Side-chain swaps in a nanobody against a Dickeya fangzhongdai ankyrin repeat domain-containing protein

Target: MRENNSDEFISWLVFNASYSESKDYIVGIDINRVNSEGKNALFYADYDKSKLLIECGIDVNKVDIDGNNALYRANYDKALLLIKNGINVNQINRDGENALFVSDYRTSVLLIEYGVNINQVDVYGRNSLFSCDHKKGMFLIEKGIDTKQKNILFGEMALDVFYYKSKCEIF

Starting nanobody, numbered sequentially: QVQLVESGGGLVQAGDSLRLSCAASGRLLRVTTAGWFRQAPGKERERVASINFLRDKIDYADSVKGRFTISRDNAKRTLYLQMNTLKPEDTAVYYCAATFLGKKAYWGQGTQVTVSS

Co-folded model of the target and the binder:
Amino acid sequence: MRENNSDEFISWLVFNASYSESKDYIVGIDINRVNSEGKNALFYADYDKSKLLIECGIDVNKVDIDGNNALYRANYDKALLLIKNGINVNQINRDGENALFVSDYRTSVLLIEYGVNINQVDVYGRNSLFSCDHKKGMFLIEKGIDTKQKNILFGEMALDVFYYKSKCEIF
Amino acid sequence: QVQLVESGGGLVQAGDSLRLSCAASGRLLRVTTAGWFRQAPGKERERVASINFLRDKIDYADSVKGRFTISRDNAKRTLYLQMNTLKPEDTAVYYCAATFLGKKAYWGQGTQVTVSS
Repeated sequence: MRENNSDEFISWLVFNASYSESKDYIVGIDINRVNSEGKNALFYADYDKSKLLIECGIDVNKVDIDGNNALYRANYDKALLLIKNGINVNQINRDGENALFVSDYRTSVLLIEYGVNINQVDVYGRNSLFSCDHKKGMFLIEKGIDTKQKNILFGEMALDVFYYKSKCEIF
Repeated sequence: QVQLVESGGGLVQAGDSLRLSCAASGRLLRVTTAGWFRQAPGKERERVASINFLRDKIDYADSVKGRFTISRDNAKRTLYLQMNTLKPEDTAVYYCAATFLGKKAYWGQGTQVTVSS
């Protein structure tokens, strides 16, 4: 028996899921196989492929070696699909982050609507206001994120980091 | 991506001065705060001095106020700690650290400072 590279298998599965709309094409394949990062195909699939994979019984809540589920890299449409199919909106990764930490503005609106914890604080004492663009940050402030949250290392305030980016020195 | 390297530590007598340097290399990033920490044997790592670039504010630990001065040279990508009137209780491994826009903090490997009485 010849072992396949797990990354090649996942890439092949994602490509074939996009190519085939038939469940019979996927029968007999270990749809839940993971690569060296602990990711199944759902982590890489676009919306249409994700819909097919979910219909075929992929594990929606697979967690990779960093503690992320597929929601962490999902655009708006994929995120909605995953949420409607029971993904854990409040998954917490190894850094103490939920998906709100890494989502764009549009997806952040969706995550808040579906009950993501806006008050999540990572292992560095940071909430999601520390690393967002202007539009997302103004939205989070409107929704009541703690603007006075201080990180552990230097006690920097979330609001200061958000508003004063232009004063940062290149080091 | 970014590497911080400390230098300038050593063995000195009480009352002496030392100047520590922390040179950055690699990718240019926008720093929010940079500073110096120290860890004596059997103790927790503690902040010694920091520059918060967001507020243009310098903070010192009470135990070093008036004796230590933090400064920088952006052209050389270097952070400095001038340590005057050294005491045996200043003996520690000294680390530089910096935070940047985003969540990544970078640490140096440390430089030993030993102050004999």

Every structure and binding effect described here is a computational prediction, not a measurement.

1. The predicted outcome of T33->S in CDR1 is a gain in binding. The starting nanobody cannot be placed reliably, whereas S33 rests against target F154 and E156 and hydrogen-bonds to E156 through both backbone and side chain. Serine keeps threonine's hydroxyl without the methyl, which may have crowded this spot. This variant becomes the reference.

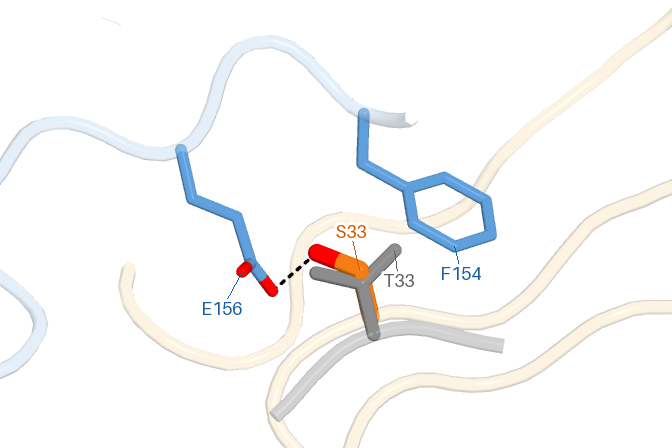
T33->S beside target F154 and E156, with the old side chain gray, the new one orange and target residues blue. The close-ups each come from a single predicted structure, whose polar contacts are dashed; the discussion ignores those that don't recur across predictions.

2. It seems that S33->Y with F100->Y, placed in the reference, is highly unfavorable to predicted binding. In the reference, S33 engages target F154 and E156, and CDR3's F100 lies against target F171. The variant has no reliable pose, and this pair alone cannot show which tyrosine is responsible.

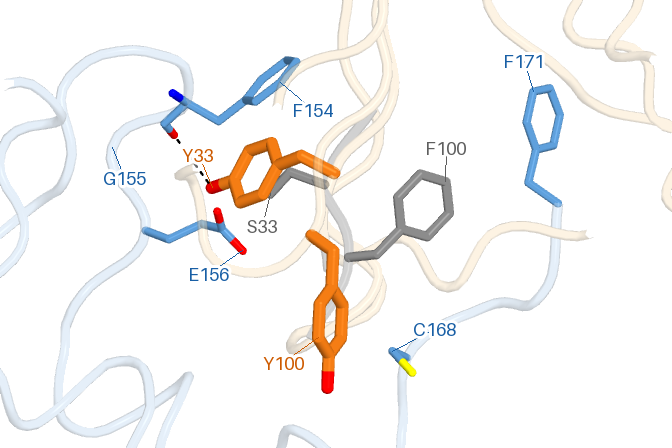
S33->Y and F100->Y with target F154, E156 and F171.

3. Under S33->N, modelled binding is far worse. Asparagine can donate hydrogen bonds, yet serine's arrangement with target E156 gives way to an uncertain pose. Polarity alone is apparently insufficient, and the amide may be too large.

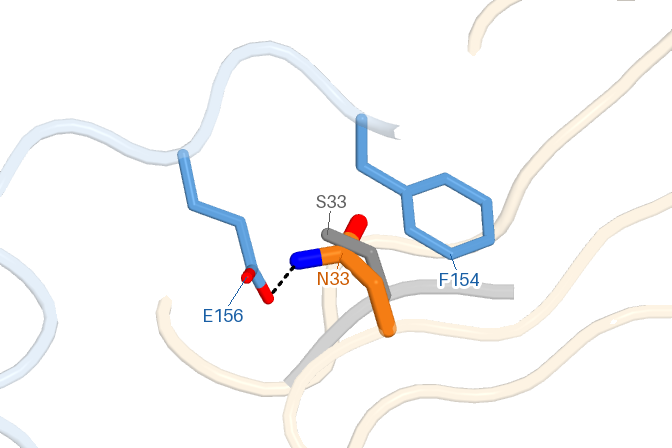
S33->N beside target F154 and E156.

4. What T32->N with S33->N does to predicted binding is weaken it sharply. Both original residues hydrogen-bond to target E156, and with amides in their place no dependable pose emerges. S33->N is already damaging alone, so we learn little about position 32.

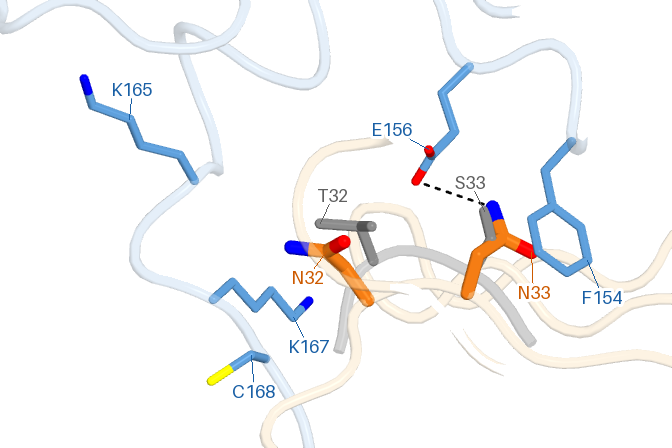
T32->N and S33->N with target F154, E156, K165 and C168.

5. Under A34->V with S50->T, computed affinity holds steady. A34 only grazes target F154, while valine reaches target F171; in CDR2, threonine keeps serine's packing on F154. Binder F100 leaves F171, and binder N74 and T99 lose hydrogen bonds to target E169 and E156, respectively. Gains and losses may cancel, and neither swap is kept.

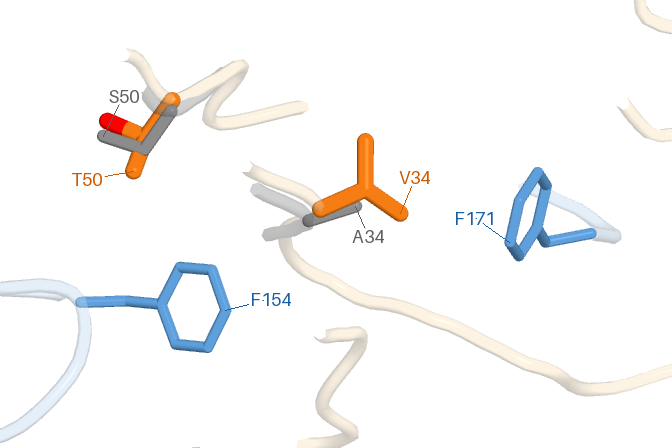
A34->V and S50->T with target F154 and F171.

6. Swapping in L29->R and R30->S is expected to leave an equally good binder. L29's main-chain hydrogen bond with target F171 is lost, and R29 merely brushes target C168 and E169. R30 bonds to the target's K165 backbone and lies against C168, whereas S30 meets target Y164. Binder V31 and R72 lose their bonds to E169, but binder T32 and L101 settle on Y164, perhaps compensating. The reference stands.

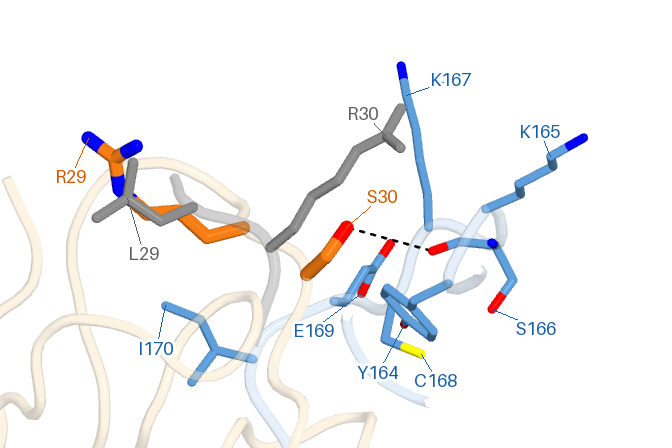
L29->R and R30->S along target Y164 through I170.

7. The predicted outcome of A34->L with R55->K is a loss of binding. Leucine reaches target F171, as valine does. Lysine keeps the CDR2 salt bridge to target D160 but lacks arginine's packing there. Binder S33 also stops packing against target E156, and binder N74 and F100 lose contacts with target E169 and F171. Either swap could be the cause.

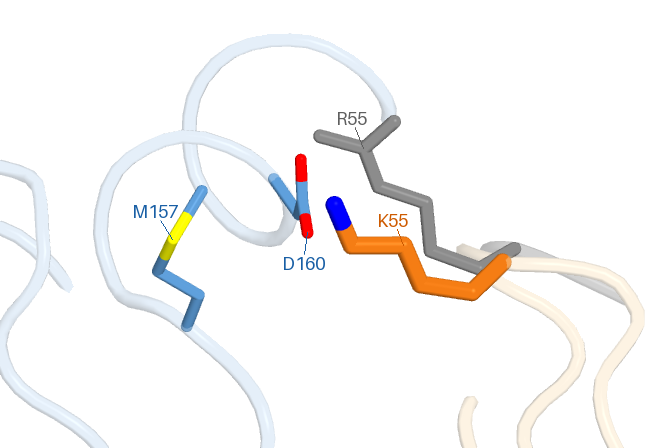
R55->K beside target M157 and D160.

8. It seems that L29->D is inconsequential for predicted binding. Leucine's backbone bond with target F171 disappears, and aspartate finds no lasting partner. Binder V31, R72 and N74 lose their bonds to target E169, while binder L101 gains target Y164. The contacts do not explain why so much loss costs so little.

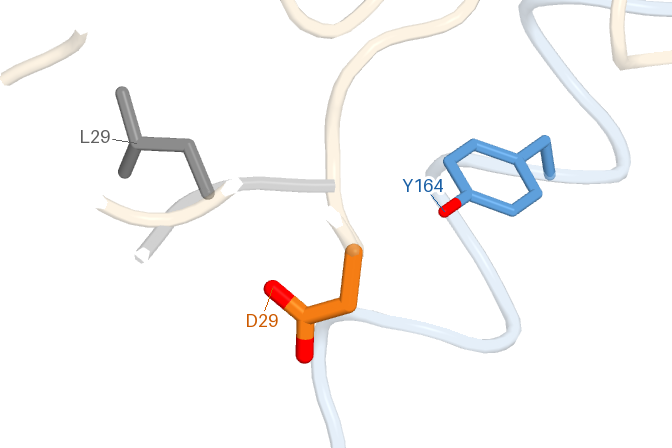
L29->D with target Y164, the old binder overlaid on the new pose.

9. Under L101->R in CDR3, modelled binding is unaffected. Leucine's packing against target K165 is traded for a hydrogen bond to the backbone of target V161. CDR1 rearranges too: V31 exchanges its backbone bond with target E169 for one to target Y164. Position 101 seems to accept either a hydrophobic or a long charged side chain.

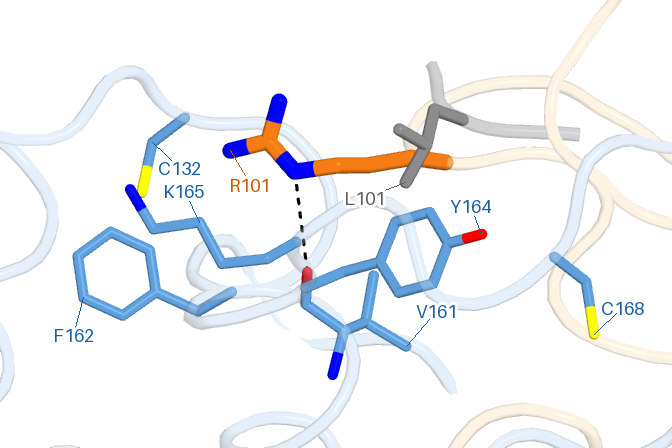
L101->R among target V161, Y164, K165 and C168.

10. What L29->A does to computed binding is leave it as is. Alanine preserves the hydrogen bond with target F171, which uses only main-chain atoms, although binder F100 slips off that ring. Together with the arginine and aspartate variants, this suggests that the side chain at 29 contributes little.

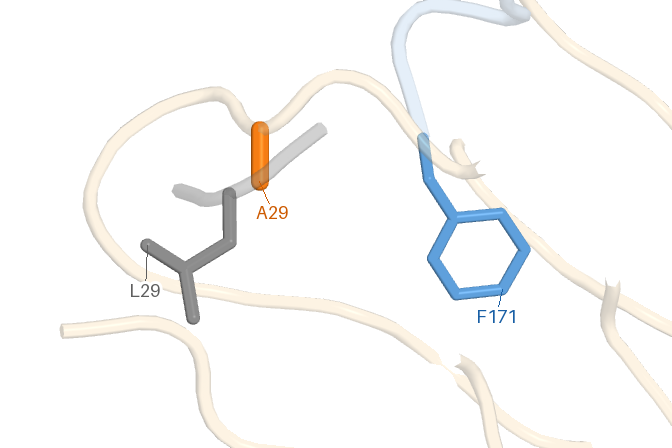
L29->A beside target F171.

11. Under V31->P, predicted affinity holds steady. Valine pairs its backbone with target E169 and leans on target F171; proline, which has no amide hydrogen, makes no persistent contact. The pose shifts, with binder A24, L28 and L29 losing contacts at the target's C-terminus while binder T32 and L101 gain target Y164. CDR1 appears to have alternative ways to sit. The reference still carries only T33->S.

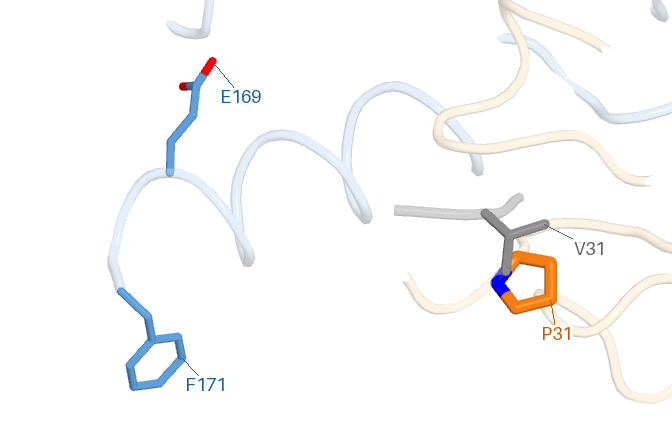
V31->P with target E169 and F171.

12. Swapping in S33->Y alone is expected to leave a much weaker binder. Serine's fit against target F154 and E156 is replaced by no credible pose, so the earlier collapse does not require F100->Y. Threonine, asparagine and tyrosine all exceed serine in size, which points to a tight space.

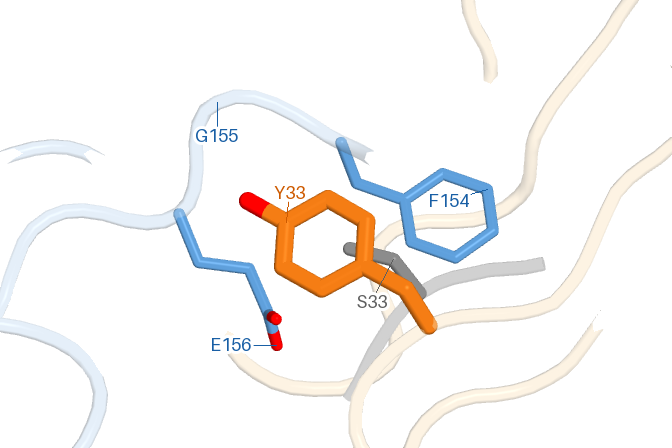
S33->Y beside target F154, G155 and E156.

13. The predicted outcome of A34->I with T99->S is a gain in binding. Where alanine skims target F154, isoleucine packs against target F171. In CDR3, S99 retains threonine's contact with F154 and hydrogen bond to target E156. Binder L28 moves from target I170 onto F171 as binder L29 and V31 let go of it, and framework R47 bonds to the F154 backbone. Valine and leucine at 34 also reach F171 in variants that gain nothing, so that contact alone is no explanation. Isoleucine's shape, the smaller serine or both may matter, and both swaps enter the reference.

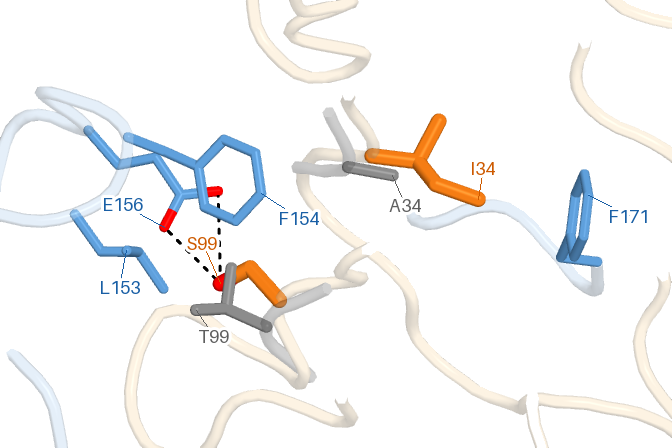
A34->I and T99->S with target L153, F154, E156 and F171.

14. It seems that N52->T, placed in this reference, is unfavorable to modelled binding. This CDR2 residue is only in glancing contact, with target E156 before and target F154 after. However, binder S33 loses its packing on E156 and binder R47 its bond to F154, so the branched side chain may disturb the surrounding fit. N52 stays.

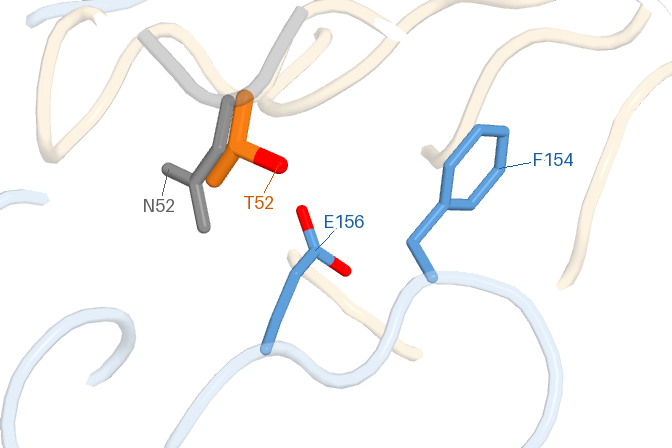
N52->T near target F154 and E156.

15. Under A105->P in CDR3, predicted binding is better. Alanine scarcely reaches target L153, whereas the proline ring sits against both L153 and target Y124. Binder A97 also gains L153, and binder V31 and R55 gain packing on target E169 and Y164, although binder L54 leaves target D160. Proline plausibly supplies nonpolar surface and stiffens the loop. The swap is kept.

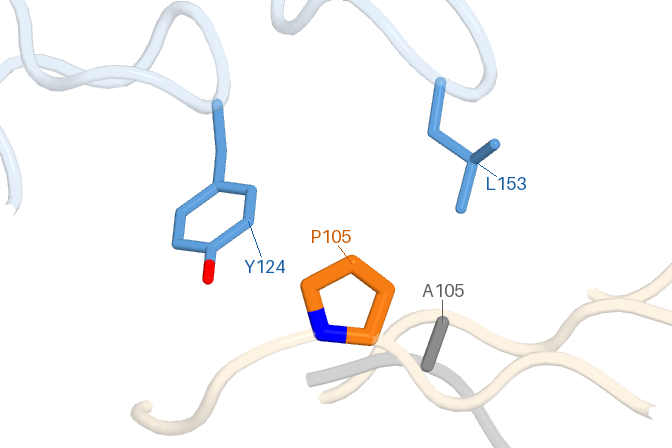
A105->P beside target Y124 and L153.

The best design carries T33->S, A34->I, T99->S and A105->P. It is predicted to bind far better than the start, with moderate confidence in the interface.

Final nanobody: QVQLVESGGGLVQAGDSLRLSCAASGRLLRVTSIGWFRQAPGKERERVASINFLRDKIDYADSVKGRFTISRDNAKRTLYLQMNTLKPEDTAVYYCAASFLGKKPYWGQGTQVTVSS

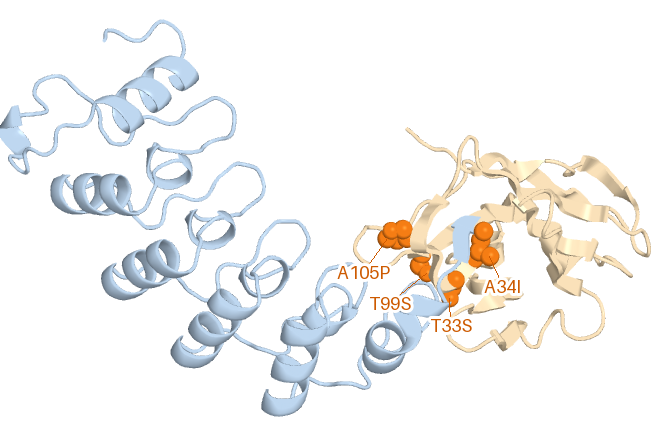
The final complex, with the target pale blue, the binder pale orange and side chains that differ from the start as orange spheres.

The predictions favor small hydroxyl residues around target F154 and E156: serine at binder position 33 above all, with T32 and S99 also bonding to the glutamate. They favor nonpolar cover for target L153, from binder F37, A97, P105 and W107, with the proline extending to target Y124. In the final model, binder A24, L28 and I34 surround target F171, the CDR1 backbone pairs with the target's terminal strand, and binder R55, D56 and R72 form salt bridges with target D160, K167 and E169, respectively, though these contacts are not tested individually. Binder positions 29, 30, 31 and 101 tolerate the swaps tried. The predictions argue against residues larger than serine at 33, threonine at 52, and leucine at 34 combined with lysine at 55.